Designing a nanobody against a Streptomyces HEAT repeat protein

The target is a HEAT repeat domain-containing protein from Streptomyces, possibly a single domain of it: MTPFSNPEMAWMGSVRLLAQDGQARRQGALETMSRLCEQDPTLAEATAHVVWTAMSPWEDEASCAPALQEASRRLLDRLGALLVDKPAP

The starting nanobody, numbered sequentially along the chain: QVQLQESGGGLVQAGGSLRLSCAASGTDFPIDFMGWYRQAPGKEREFVATISRGGLTDYADSVKGRFTISRDNAKNTVYLQMNSLKPEDTAVYYCAVLIRSGSYRTYWGQGTQVTVSS

A model of the two together, with the target as the first chain:
Amino acid sequence: MTPFSNPEMAWMGSVRLLAQDGQARRQGALETMSRLCEQDPTLAEATAHVVWTAMSPWEDEASCAPALQEASRRLLDRLGALLVDKPAP
Amino acid sequence: QVQLQESGGGLVQAGGSLRLSCAASGTDFPIDFMGWYRQAPGKEREFVATISRGGLTDYADSVKGRFTISRDNAKNTVYLQMNSLKPEDTAVYYCAVLIRSGSYRTYWGQGTQVTVSS
Repeated sequence: MTPFSNPEMAWMGSVRLLAQDGQARRQGALETMSRLCEQDPTLAEATAHVVWTAMSPWEDEASCAPALQEASRRLLDRLGALLVDKPAP
Repeated sequence: QVQLQESGGGLVQAGGSLRLSCAASGTDFPIDFMGWYRQAPGKEREFVATISRGGLTDYADSVKGRFTISRDNAKNTVYLQMNSLKPEDTAVYYCAVLIRSGSYRTYWGQGTQVTVSS
């Protein structure tokens, strides 16, 4: 029996994978987080924060796989659209 | 053009404190996330601390309890209070910000040297 719900365990596991090396594992973590945010949009801010924190050093790094860079950008943009935090004019 | 102005680095003895500042200018868009990363010689750049516009913080395990990130949204400025400094904290510290003006883009500062002597 797990002490956490399945979605919570999946999110926490993805955070750990994203913070570590291994570009294929990072890709899978981004995909998992994307799916979890589709099911629970209240995760959007925390997920955007974790993704940016982990991936920002790699955005333009030549050694980072282009697919991983693109997946990170797409997820951040989608999560940004879910956030109700734009300033008033 | 977005510009980042870092300050507050320097030489300090182990156990000492420093406060880093980074002011962002050249944008009318909100800065969703701000943060600090560091790079020691021969090592990869690593996460130190990040903060959301609403004040949600995240820290690397190696600095928890010693470093505090904060931001002043009116000044578009992020701060890093570094206490109980250790020689292992010696690095160039980079400010980073995330701004959405269509799509997200990260802007990086030039870095400020922090040197902690034993």

All structures and outcomes here come from a prediction model, and real binding may differ.

The first candidate makes two CDR3 replacements, R100W and T106Y, and computed binding drops sharply. In the starting nanobody, R100 rests on target G80, while T106 hydrogen-bonds to target W52 and E59. A tyrosine may be too long to keep those bonds, but the candidate has no reliable pose to check. The start remains the working design.

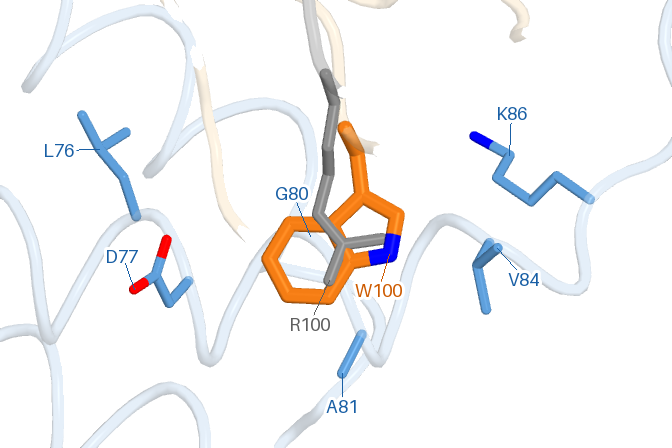
R100W near target G80, A81 and V84, with the old side chain gray, the new one orange and target residues blue. Here and below, any dashes link polar atoms that lie close in one sampled model; only those that persist from model to model count as bonds in the text.

F33Y with Y104R is expected to reduce affinity greatly. F33 in CDR1 lies against target A48, H49 and W52, and Y104 in CDR3 covers target L76 and G80. Both replacements add polarity at largely nonpolar contacts, a possible cost, though the model cannot place this nanobody with confidence.

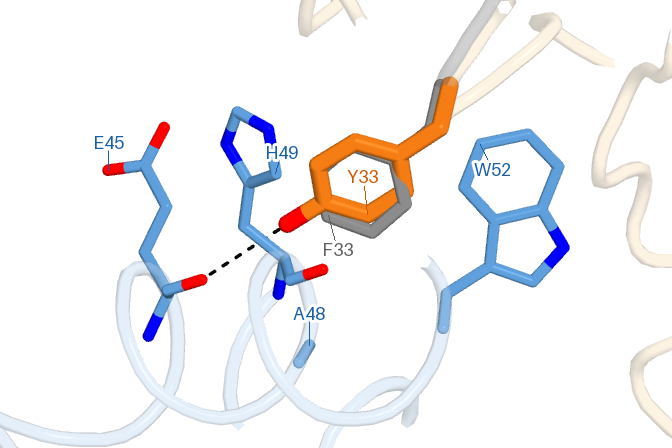
F33Y beside target A48, H49 and W52.

Pairing L56G in CDR2 with S103N in CDR3 is computed to be very unfavorable. The old residues only graze target H49 and D77, respectively, so their contacts do not explain why the pose becomes uncertain.

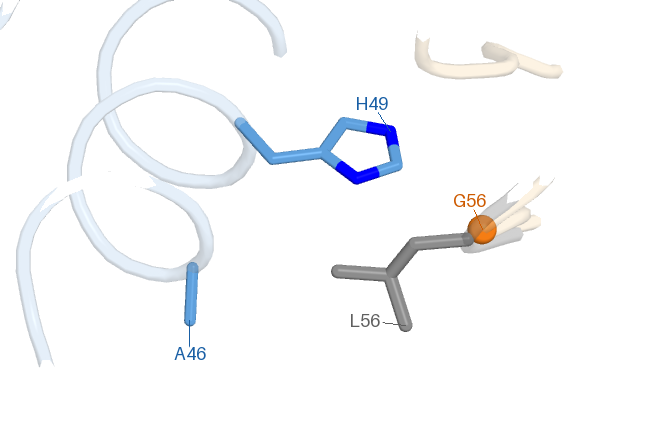
L56G near target A46 and H49.

L98I plus T106L, both in CDR3, is expected to hurt badly, and no dependable pose emerges. L98 sits against target W52, where isoleucine's earlier branch might fit differently. Leucine at 106 has no hydroxyl to bond with target W52 and E59.

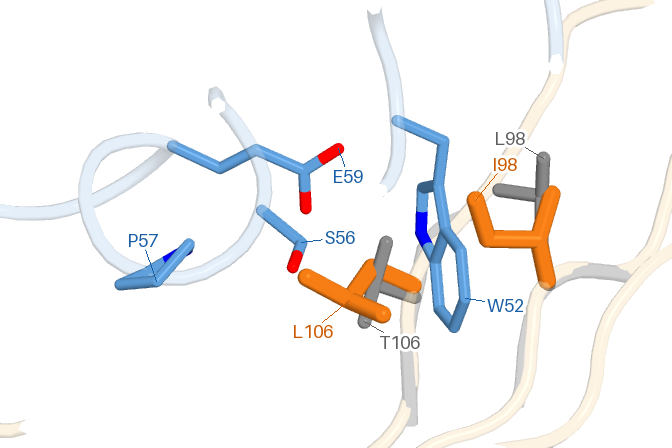
T106L and L98I, overlaid on the earlier design's pose, with target W52, S56 and E59.

With M34Y in CDR1 and S103K, computed binding goes far down. Position 34 only brushes target W52 either way, K103 now meets target D77, and binder S52 and G54 gain hydrogen bonds to target E45. These gains do not explain the drop. Position 34 usually points into the nanobody core, so tyrosine may strain the fold.

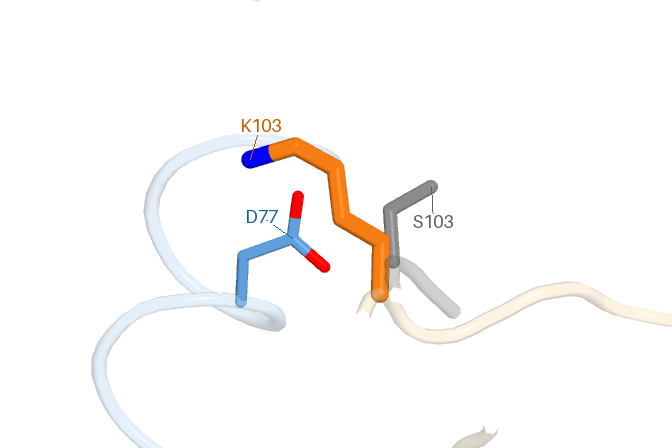
S103K beside target D77.

I51T in CDR2 together with Y104F is expected to reduce affinity a great deal, leaving no trustworthy pose. I51 hardly reaches target H49, and Y104 bonds to target D77 through its backbone, which phenylalanine shares. The old contacts offer no clear cause.

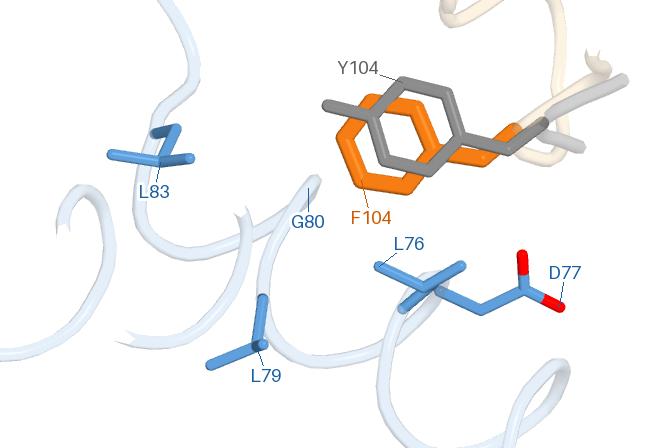
Y104F with target L76, D77 and G80.

The combination of D58E in CDR2 and S101R in CDR3 is expected to enhance affinity. D58 only skims target H49 and T53, whereas E58, one methylene longer, settles against target H49 and V50. Position 101 makes no consistent contact either way. Extra reach is a plausible reason, though neither replacement is tested alone. This becomes the working design.

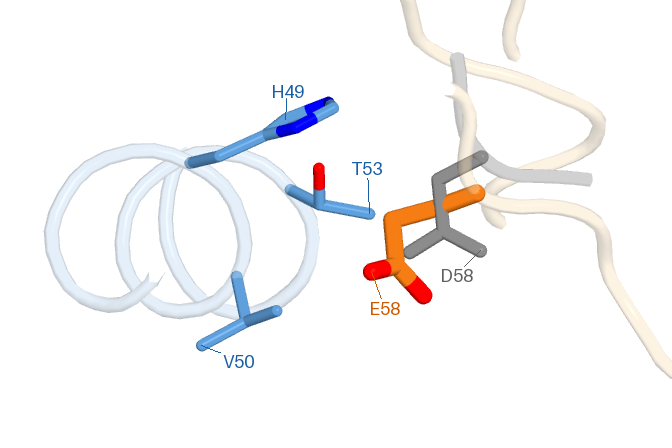
D58E with target H49, V50 and T53.

T57A in CDR2 plus R100F leaves computed binding about level. Position 57 gives up a faint touch on target H49. Where R100 met target G80 and A81, F100 meets A48, G80 and L83, and binder R101 reaches target V84. However, binder Y104 loses its contact with target G80 and its bond to D77, perhaps offsetting the gains. Neither replacement is kept.

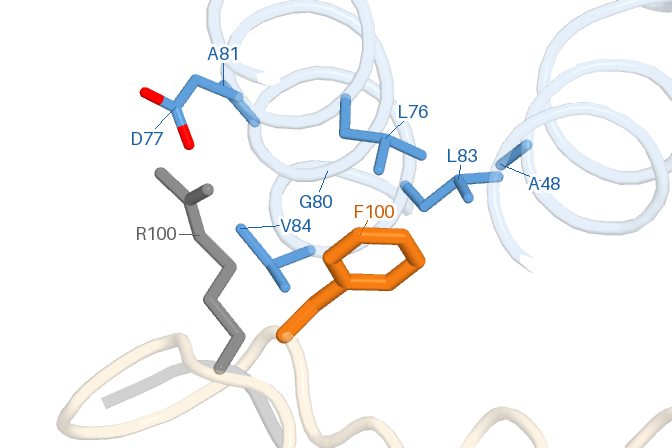
R100F with target A48, G80 and L83.

Two CDR2 replacements, T50I and T57E, are computed to be strongly unfavorable, with no credible pose. T50 hydrogen-bonds to target H49 and T53 and presses against W52. Isoleucine cannot make those bonds, which seems a likelier cause than altering T57, a residue that scarcely meets the target.

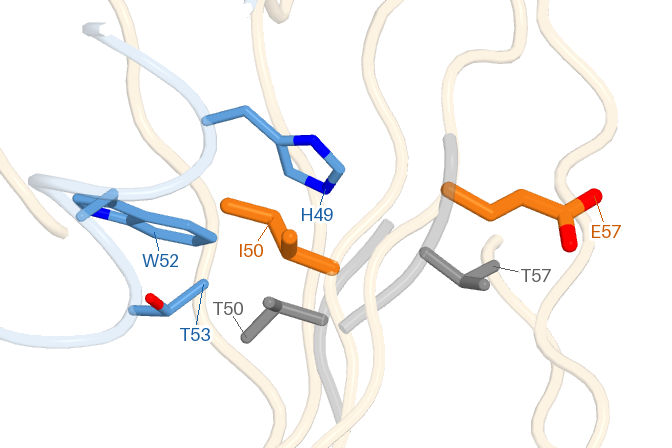
T50I and T57E near target H49, W52 and T53.

T57I with E58N is expected to make little difference. Position 57 still just grazes target H49. N58 loses glutamate's contact with target V50 but hydrogen-bonds to H49 and T53, apparently an even trade. The working design keeps T57 and E58.

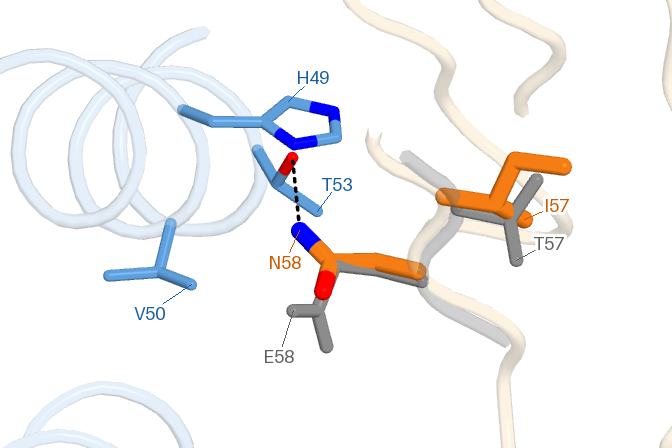
E58N and T57I with target H49, V50 and T53.

Computed binding goes down with L98Y and Y104L. Y98 stays on target W52 and adds L76, but L104 only brushes target L76 and D77, without the old hydrogen bond. Binder E58 also slips off target H49 as binder S52 moves onto it. The larger ring at 98 may shift the fit.

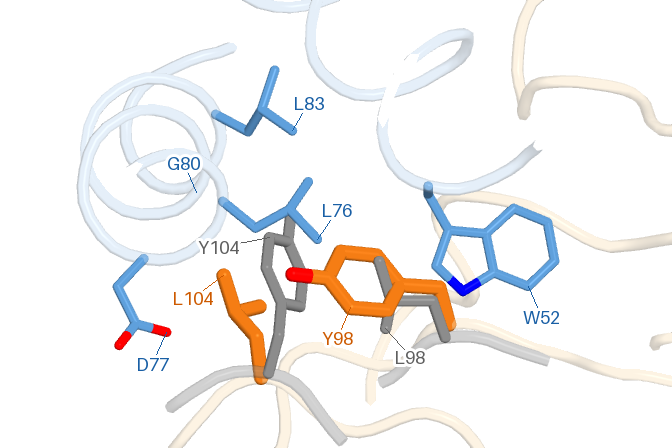
Y104L and L98Y with target W52, L76 and D77.

G35V in CDR1 with T106H is expected to hurt severely, and the pose is unresolved. G35 lies just within reach of target W52, so a side chain could crowd it. Histidine can hydrogen-bond, but probably not with the compact geometry that lets T106 engage target W52 and E59.

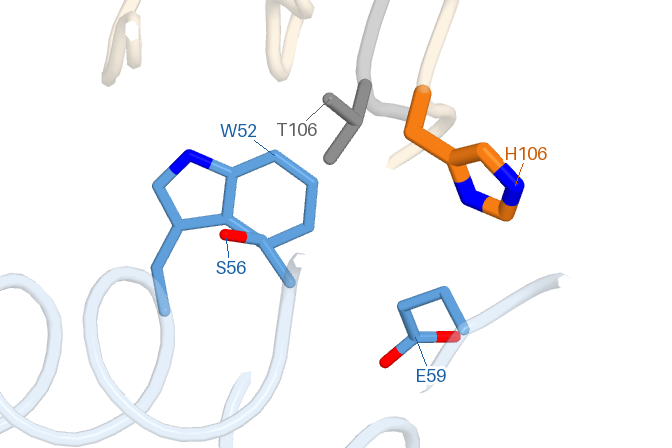
T106H with target W52, S56 and E59.

For G54D in CDR2 and S103T, computed binding is essentially unchanged. T103 makes fuller contact with target D77 than serine did, while D54 puts a negative charge near target E45, where glycine had no stable contact. The effects may cancel or both be small, and neither replacement is carried forward.

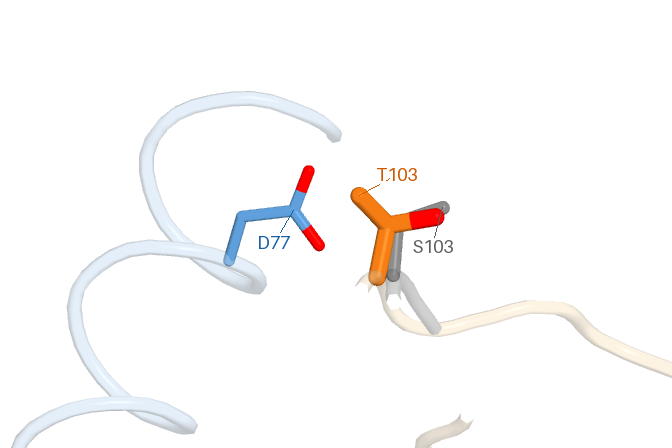
S103T beside target D77.

G35I plus R100Q sends computed binding steeply down and gives no reliable pose. Glutamine may cover target G80 and A81 less well than arginine. This is also another branched side chain at binder position 35, which strengthens the suspicion that target W52 leaves no room there.

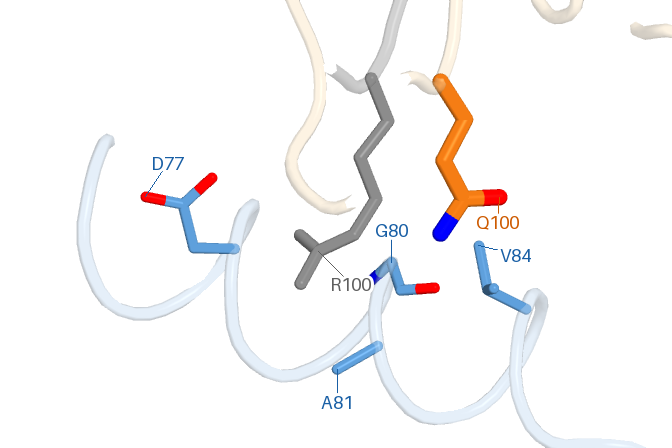
R100Q, overlaid on the earlier design's pose, near target G80, A81 and V84.

R100F paired with Y104G is expected to help. F100 trades target A81 for A48 while staying on G80, and G104 gives up all of tyrosine's steady contacts. Elsewhere, binder S52, R101 and T106 gain contact with target H49, V84 and S56, respectively. R100F brought no net gain alongside T57A, so perhaps removing the tyrosine lets CDR3 settle around the new ring. Both replacements enter the working design.

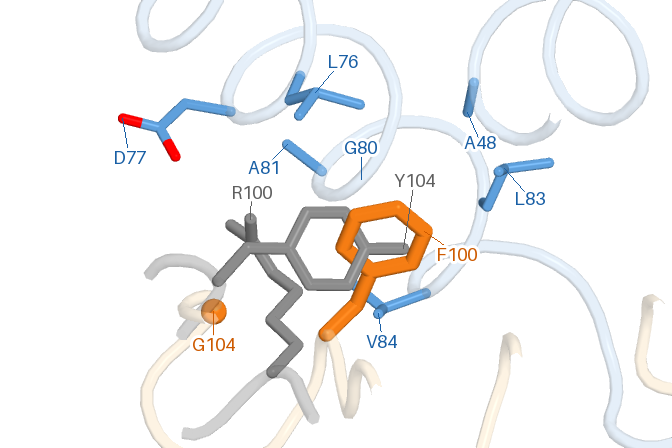
R100F and Y104G with target A48, L76 and G80.

T50K with L98V is computed to be highly unfavorable, and the model finds no convincing pose. Lysine is long and charged for the spot where T50 bonds to target H49 and T53. Valine has less reach than L98 toward target W52. Either could be responsible.

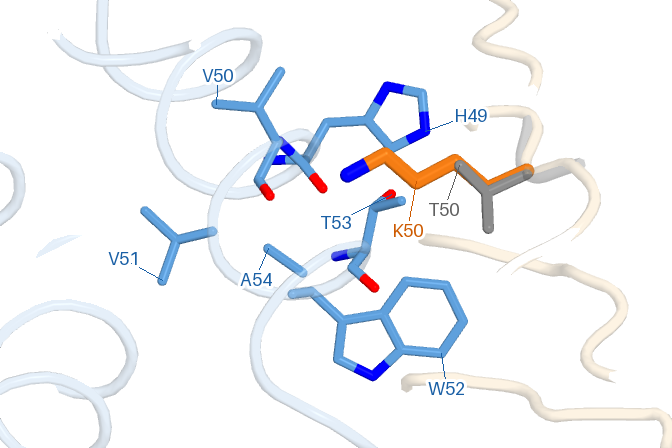
T50K, overlaid on the earlier design's pose, with target H49, W52 and T53.

A large fall in computed binding follows F100G and R105P in CDR3. Glycine removes the ring lying on target A48 and G80. Proline removes the salt bridge that R105 makes with target E59 in the working design, and restricts the backbone. With the pose uncertain, these costs cannot be separated.

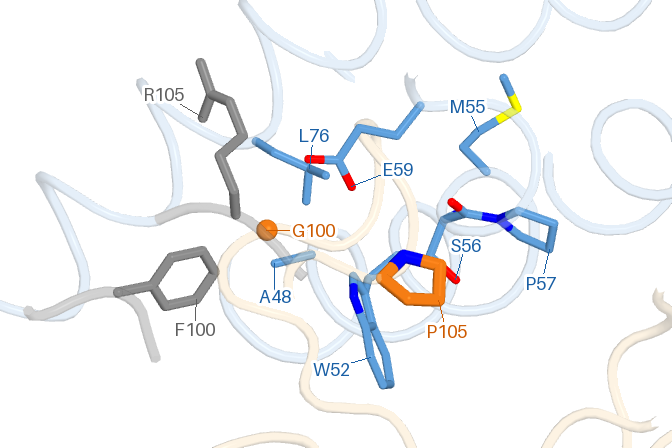
F100G and R105P, overlaid on the earlier design's pose, with target A48, W52 and E59.

I51L with F100A is expected to reduce affinity. A100 still touches target G80 but loses A48. L51 gains a backbone hydrogen bond to target H49, and binder S52 and G54 bond to target E45, yet these apparently do not make up for the missing ring. The working design stands.

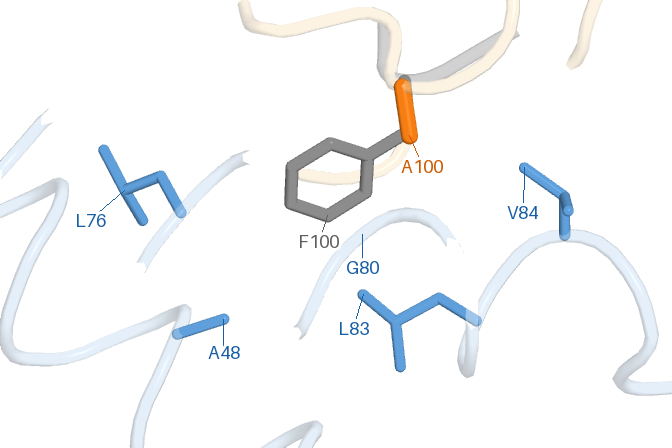
F100A with target A48, G80 and L83.

The best design overall carries D58E, R100F, S101R and Y104G. Its computed binding is far above that of the start, with moderate confidence in the predicted interface: QVQLQESGGGLVQAGGSLRLSCAASGTDFPIDFMGWYRQAPGKEREFVATISRGGLTEYADSVKGRFTISRDNAKNTVYLQMNSLKPEDTAVYYCAVLIFRGSGRTYWGQGTQVTVSS

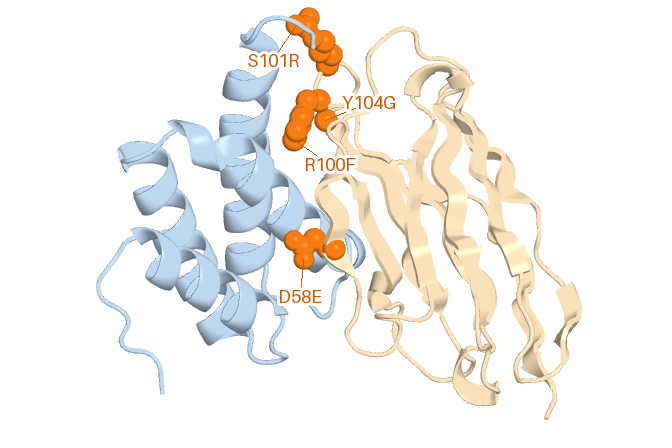
The final complex, with the target pale blue, the nanobody pale orange and side chains that differ from the start as orange spheres.

The predictions favor a binder that fits closely around target H49, W52 and T53. On the nanobody, F33, A96 and L98 supply nonpolar contact with target W52, and glycine at 35 seems to leave it room. Small hydroxyl side chains suit 50 and 106: T50 bonds to target H49 and T53, and T106 to W52 and E59. Framework residues Y37, E44, F47 and W108, never varied here, cover target T53 and S56 through W58.

Around that center, the model favors phenylalanine at binder 100 against target A48 and G80, in combination with glycine at 104. Glutamate or asparagine at 58 suits the area around target H49, while the best design's R101 reaches target V84 and its R105 pairs with target E59.

The predictions argue against larger residues at binder 50 and 106, branched side chains at 35, replacing L98 and shrinking F100, although each was tried only alongside a second replacement. Extra hydrogen bonds to target E45 are not enough either, since both candidates seen to gain them have lower computed binding.